Scientist: The target is a DUF2750 domain-containing protein from Alcanivoracaceae: MTYSLDSTQLRKAMSLPADERYDYFVKQAVTHNEIWSLAQGDDWVALRAEDEECLPVWPHPDMAAAWAGDDWAGYSPAVIHLDVWLERWLPGMTDDETSVAIMPGDDDESVVVSPGELQQSLVAAMLEIKPKKG

The starting minibinder is: SEPREVRERMRELMEYLREGGEFRLVRFLRRLADEYDDESLARYFARAKFDRRDRRVAKVRSVRRSISDLRKLRFDEER

The two are predicted to dock like this:
């Protein structure tokens, strides 16, 4: 179902600086139409950046799983397809005042971005990559 | 880029996605393009040109409980 990612590629991506992981995430999400987070049934992982509530996202399930560790036992990677992400999730997160934590890595750092700003980045990437940049 | 060029590029993108069967993305993009005039649309994408200096990097911490208020975020694919 999802695209392949070996352990070397995973470690390299997860070790990038947070701002580079943002660029990586946007490109992968637009290329593969997949956003991954962590869920247990209907309950999704929540993080906090200072006073700000956020949903963590990764472009691949193995990255989400690697980050989760023991802290989130019982949660597993769950996919949100790009069309559902753009049409339903980001507007709903705006209403809930929930930001997006992009690809938390080994250092538990992340770009934290508003749903509106992330939407802009994803659409801009689609315009740049498709149809000629696939 | 010029405001009209952005809108024309969006039309091209929507045609590409329609041919690929991505009808929900086409619907989303059409609504976005209709919401903004040409200047606003161009500013929308100028903002999104990936200026790394504007990005906020923060330490994130787990919340001990999941967010039940995220039920608006649990849309299934059938929606």
């Amino acid at each position: 179902m999802t695209y392949s990612l070996d352990s070397t590629q995973l470690r390299k991506a997860m070790s990038l600086p947070a701002d580079e992981r943002y660029d990586y995430f946007v490109k992968q999400a637009v290329t593969h139409n997949e956003i991954w987070s962590l869920a247990q049934g209907d309950d999704w992982v929540a993080l906090r950046a200072e006073d700000e509530e956020c949903l963590p996202v990764w472009p691949h399930p193995d990255m989400a799983a690697a980050w989760a560790g023991d802290d989130w036992a019982g949660y597993s990677p769950a996919v949100i397809h790009l069309d559902v992400w753009l049409e339903r999730w980001l507007p709903g997160m705006t209403d809930d005042e929930t930001s997006v934590a992009i690809m938390p890595g080994d250092d538990d750092e992340s770009v934290v971005v508003s749903p509106g700003e992330l939407q802009q980045s994803l659409v801009a990437a689609m315009l740049e990559i498709k149809p000629k940049k696939g | 880029s010029e405001p009209r060029e952005v809108r024309e590029r969006m039309r091209e993108l929507m045609e590409y996605l329609r041919e690929g069967g991505e009808f929900r993305l086409v619907r989303f993009l059409r609504r976005l393009a209709d919401e903004y005039d040409d200047e606003s649309l161009a500013r929308y994408f100028a903002r999104a040109k990936f200026d790394r200096r504007d990005r906020r990097v923060a330490k994130v911490r787990s919340v001990r409980r999941s967010i039940s208020d995220l039920r608006k975020l649990r849309f299934d694919e059938e929606r």

Colleague: All structures and outcomes here are computed predictions, and real binding may differ.

Scientist: What happens with Arg24 to Leu, Phe45 to Val and Phe75 to Tyr in the binder?

Colleague: A large predicted loss, so the starting design remains the running best. Arg24 gives up a salt bridge with target Glu87, and Phe45 a seat against target Val123, Ala124 and Leu127. The candidate has no reliable pose, so its new contacts can't be judged.

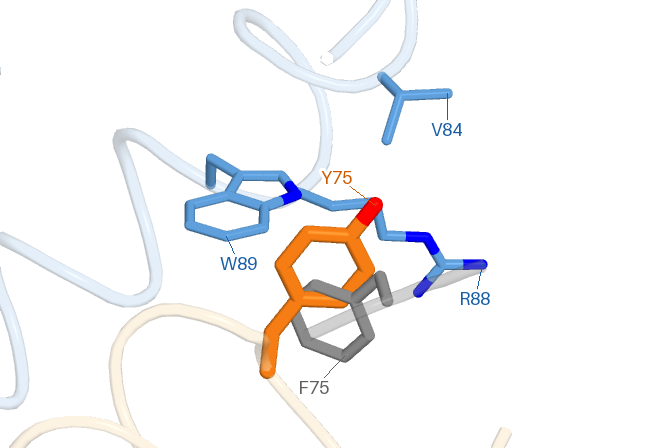
Phe75 to Tyr, laid onto the earlier pose near target Val84, Arg88 and Trp89, with the old side chain gray, the new orange and the target blue. Only one of the repeated predictions is pictured each time, with dashes for its possible hydrogen bonds; only those that persist from model to model count as bonds in the text.

Scientist: How about Arg27 to Phe, Phe28 to Glu and Val63 to Leu?

Colleague: The calculation strongly disfavors them. Position 27 loses its salt bridge with target Glu87. Phe28's ring lies against target Leu86, Gln119 and Val123, whereas Glu28 puts a negative charge beside that same Glu87. This probably outweighs Leu63's added reach to target Arg48 and Glu53.

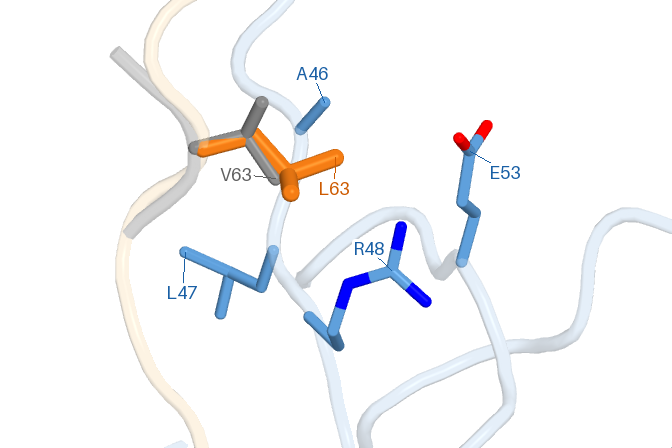
Val63 to Leu, with target Ala46, Leu47, Arg48 and Glu53.

Scientist: And Ser62 to Pro, Phe75 to Tyr and Glu77 to Asn?

Colleague: A predicted gain, and this becomes the running best. Where Phe75 only grazes the target, Tyr75 rests on its Trp89, Gly92 and Met93 and hydrogen-bonds to its Asp96. Pro62 stays against target Trp72 without serine's hydrogen bond, and Asn77 brushes target Val84. Tyrosine's hydroxyl may anchor the ring, though the three changes share the credit.

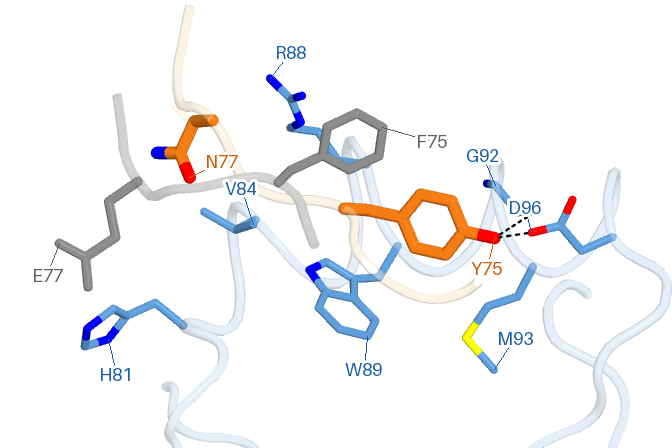
Phe75 to Tyr and Glu77 to Asn, with target Val84, Trp89, Gly92, Met93 and Asp96.

Scientist: From there, what about Glu12 to Leu, Asp51 to Tyr and Asp69 to Leu?

Colleague: That is predicted to bind more weakly. Neither leucine finds a lasting partner, Tyr51 only skims target Glu117, and binder Leu70 leaves target Trp44. Removing Asp69's charge from beside target Glu53 might be expected to help, so the contacts explain this poorly.

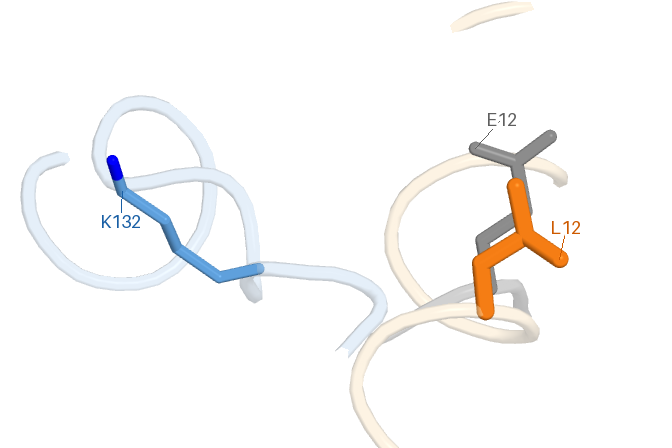
Glu12 to Leu, near target Lys132.

Scientist: What does Glu78 to Leu do alone?

Colleague: The prediction hardly moves, and the running best stands. In this loop near the binder's end, glutamate has no stable partner and leucine just brushes target Arg88, probably burying too little to matter.

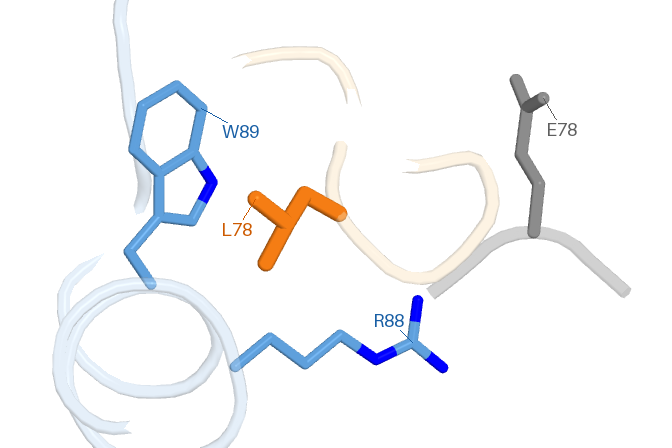
Glu78 to Leu near target Arg88 and Trp89, with the old binder laid onto the new pose.

Scientist: Suppose we take Leu25 to Val, Arg71 to Glu and Tyr75 to Phe?

Colleague: The model finds that less likely to bind. Val25 keeps target Asp83 and adds Met126, while position 71 has no steady partner either way. Phe75 loses tyrosine's packing and its hydrogen bond to target Asp96, which again suggests that the hydroxyl helps.

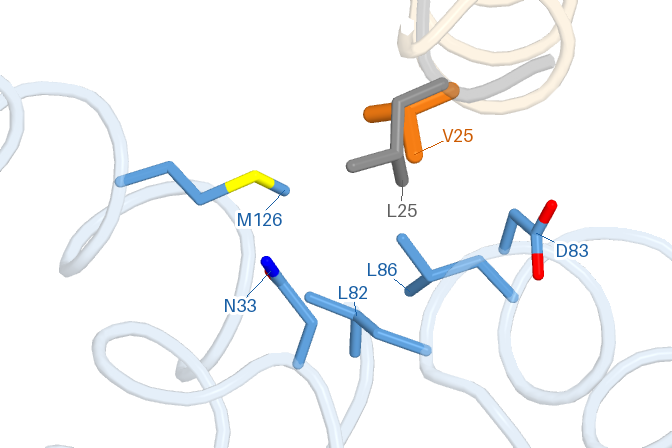
Leu25 to Val, with target Leu82, Asp83, Leu86 and Met126.

Scientist: What of Arg52 to Lys, Ala58 to His and Leu70 to Phe?

Colleague: No appreciable predicted difference, so they aren't kept. Lys52 preserves the salt bridge with target Asp23, and Phe70 trades target Trp44 for Asp43. His58, in the binder's strand, adds packing on target Ala49, Glu50 and Val112 but keeps the backbone hydrogen bond to Ser110, which may matter more than the side chain.

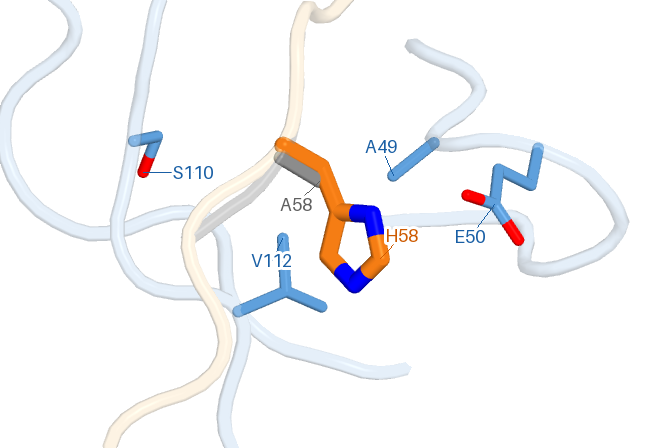
Ala58 to His, with target Ala49, Glu50, Ser110 and Val112.

Scientist: And Arg9 to Tyr, Glu19 to Tyr, Phe45 to Tyr and Asn77 to Gly?

Colleague: It is predicted to bind much more weakly, and the pose shifts. Position 9 loses its hydrogen bond to target Leu127's backbone, and position 19 its salt bridge with target Lys133. Tyr45 leaves the hydrophobic patch around target Leu127 to hydrogen-bond with Gln119, and Gly77 loses a faint touch on target Val84. The first and third helices both seem to lose their footing.

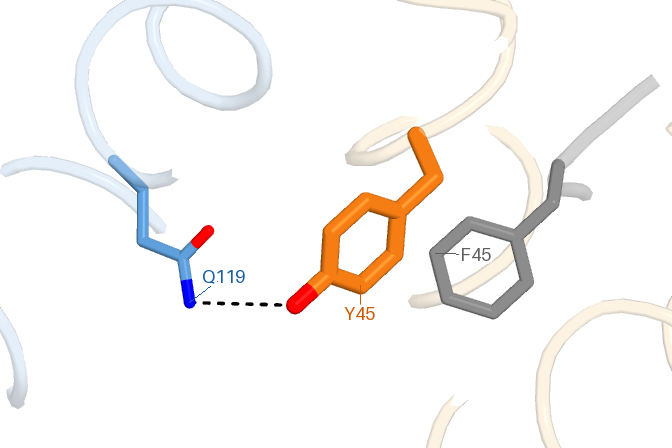
Phe45 to Tyr near target Gln119, with the old binder laid onto the new pose.

Scientist: How do Leu13 to Val, Arg24 to Asn and Val60 to His fare?

Colleague: About level in the calculation, leaving the running best in place. Val13 keeps leucine's partners. Asn24 replaces the salt bridge to target Glu87 with a hydrogen bond to Asp83, so that bridge looks dispensable. His60 keeps its backbone bond to target Asp108 and adds a hydrogen bond to Ser110, with no net benefit.

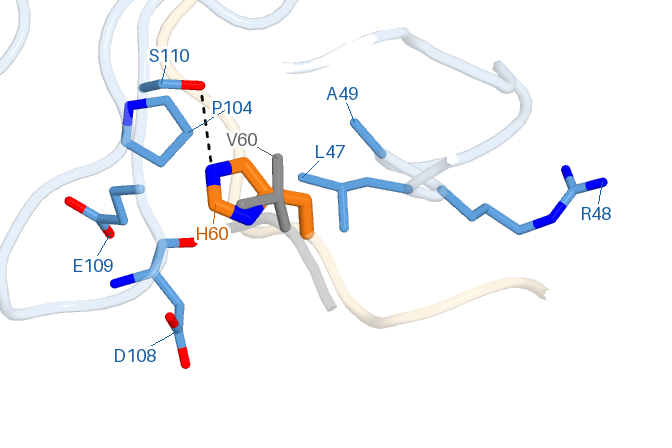
Val60 to His, with target Leu47, Ala49, Pro104, Asp108 and Ser110.

Scientist: What about just Asp51 to Pro?

Colleague: Essentially neutral by the model, and not carried forward. Neither residue makes steady contact with the target from this loop, which appears to tolerate proline's rigidity.

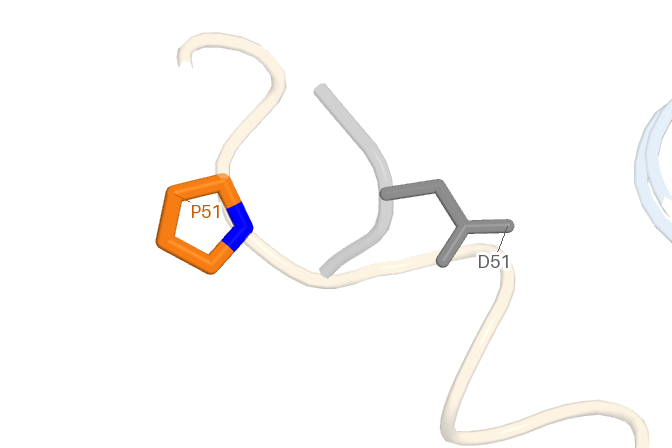
Asp51 to Pro, with the old binder laid onto the new pose and no target residue close enough to draw.

Scientist: And Ala48 to Gly?

Colleague: The calculation favors it, making it the running best. In the third helix, Ala48 presses on target Gln120, while glycine only grazes it. Binder Tyr44 now reaches target Val123, and binder Phe45 and Lys49 reach Glu128, though Phe45 leaves Val123. Glycine usually destabilizes a helix, but losing the methyl may let this one settle better against the target.

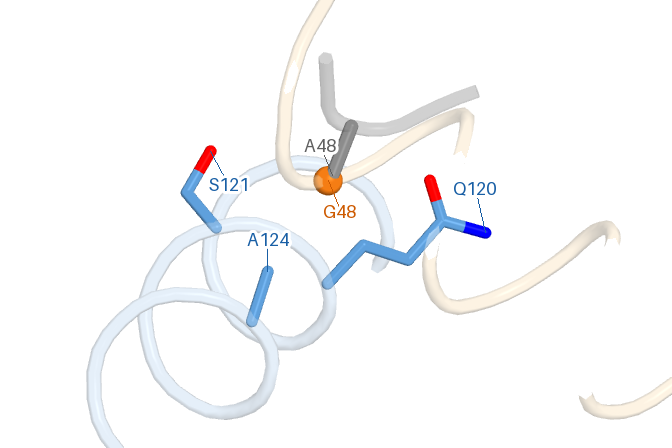
Ala48 to Gly, with target Gln120, Ser121 and Ala124.

Scientist: What follows from Glu12 to Gln, Gly48 to Ala and Arg52 to Leu?

Colleague: A predicted loss. Positions 12 and 52 touch the target only lightly, before and after. Ala48 sits on target Gln120 again, and the contacts of binder Tyr44 with target Val123 and of binder Phe45 with target Glu128 disappear. That fits the methyl acting as a wedge, although the other changes may contribute.

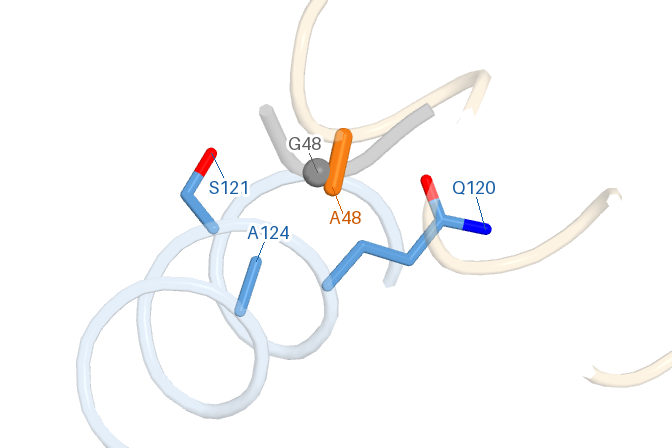
Gly48 to Ala, with target Gln120, Ser121 and Ala124.

Scientist: How about Leu13 to Val, Asp51 to Gly, Lys72 to Ile and Glu78 to Ser?

Colleague: This candidate is more likely to bind, by the model, and takes over as the running best. Val13 keeps target Leu127 and Lys130 while releasing Met126 and Pro131. Nearby, binder Arg9 and Glu12 gain hydrogen bonds to the backbone of target Pro131 and Lys133, respectively. Ile72 finds target Ala46, Ser78 brushes Val84, and Gly51 has no steady partner. Valine may make room for the target's tail, but it also appears in an earlier neutral candidate, so the credit is uncertain.

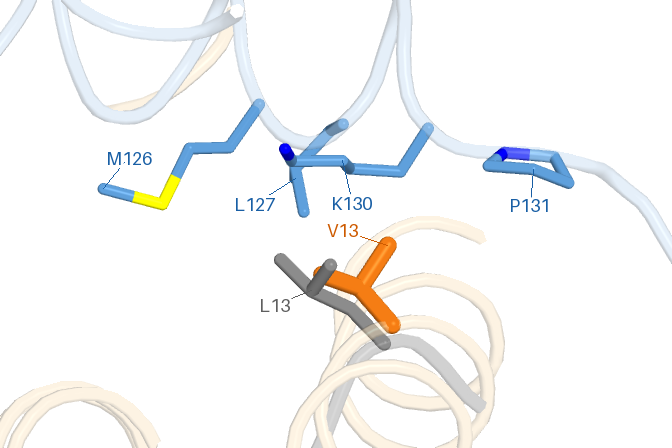
Leu13 to Val, with target Met126, Leu127, Lys130 and Pro131.

Scientist: Then Arg9 to Gln, Val13 to Leu and Phe28 to Val?

Colleague: Weaker binding is predicted. Gln9 loses arginine's hydrogen bonds to the target's backbone. Leu13 regains target Met126 and Pro131, but binder Glu12 loses its hold on the tail. Val28 keeps target Leu86 yet no longer reaches Gln119 or Val123. Any of these could contribute.

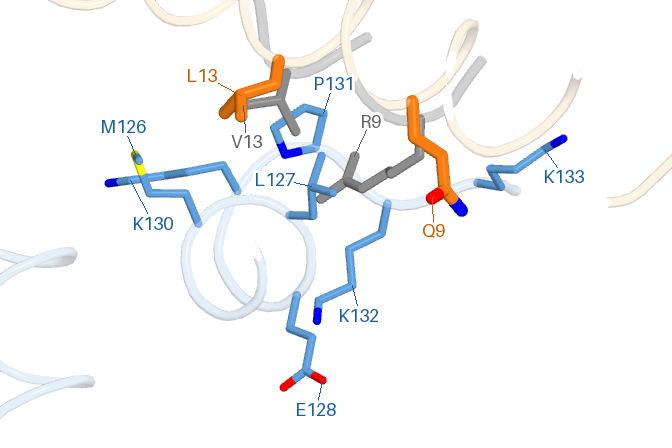
Arg9 to Gln and Val13 to Leu, with target Met126, Leu127, Lys130, Pro131 and Lys132.

Scientist: What about Arg9 to Lys, Glu22 to Trp, Arg24 to His and Val57 to Ala?

Colleague: They are heavily disfavored by the calculation. Lys9 keeps the charge but not the backbone hydrogen bonds, suggesting that arginine's branched tip matters. Trp22 swaps a hydrogen bond to target Asn33 for packing, His24 stays on target Asp83, and Ala57 only skims target Ala18 and Glu109, where valine sits snugly.

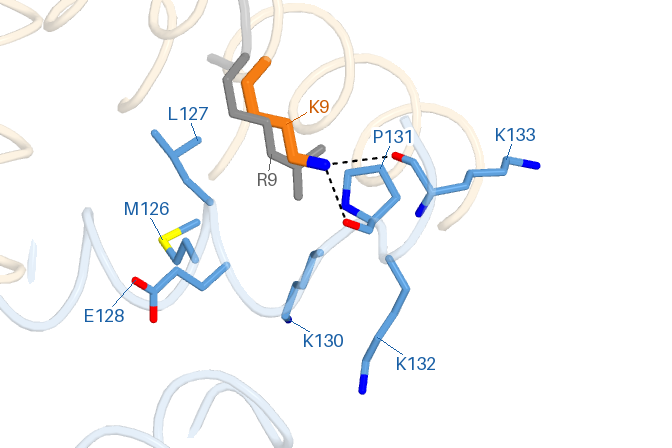
Arg9 to Lys, with target Leu127, Lys130, Pro131 and Lys132.

Scientist: And Glu12 to Ile, Tyr16 to Glu, Arg27 to Thr and Phe45 to Ile?

Colleague: The predicted result is much the same, so the running best stays. Ile45 still covers target Ala124 and Leu127. Thr27 drops the salt bridge to target Glu87, and Ile12, Glu16 and Arg9 all hold the target's tail more loosely. New packing by binder Val13, Leu17 and Leu25 may compensate.

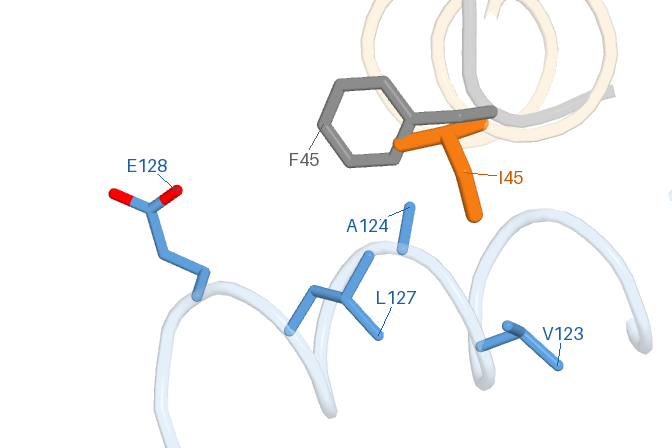
Phe45 to Ile, with target Val123, Ala124, Leu127 and Glu128.

Scientist: Which design is best overall?

Colleague: The one carrying Val13, Gly48, Gly51, Pro62, Ile72, Tyr75, Asn77 and Ser78, a large predicted gain over the start: SEPREVRERMREVMEYLREGGEFRLVRFLRRLADEYDDESLARYFARGKFGRRDRRVAKVRPVRRSISDLRILRYDNSR

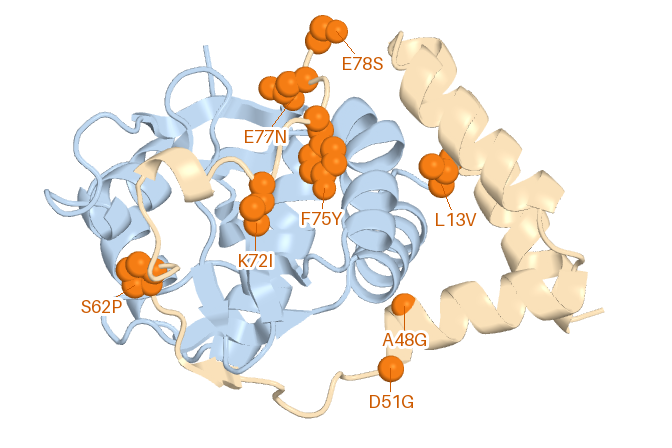
The final complex, target pale blue and binder pale orange, with side chains that differ from the start as orange spheres.

Scientist: So what does this target want from a binder?

Colleague: The predictions favor hydrophobic cover for the target helix bearing Val123, Ala124 and Leu127, from binder Phe28, Leu29, Leu32 and phenylalanine or isoleucine at 45. Beside that helix they prefer glycine to alanine at binder position 48, the only gain traced to a single change.

They also favor binder Arg9 reaching the backbone of the target's tail, and Tyr75 against target Trp89. Binder residues 56 to 61 pair with the target through backbone hydrogen bonds, with Val57 providing packing. Basic binder side chains complement target Asp19, Glu87 and Glu117, though some salt bridges seem expendable.

The changes to avoid, judging from combined candidates, are replacing binder Arg9, putting a small or acidic residue at 28, valine or tyrosine at 45, and removing Tyr75's hydroxyl. Extra bulk at 58 or 60 adds contacts without an evident predicted gain.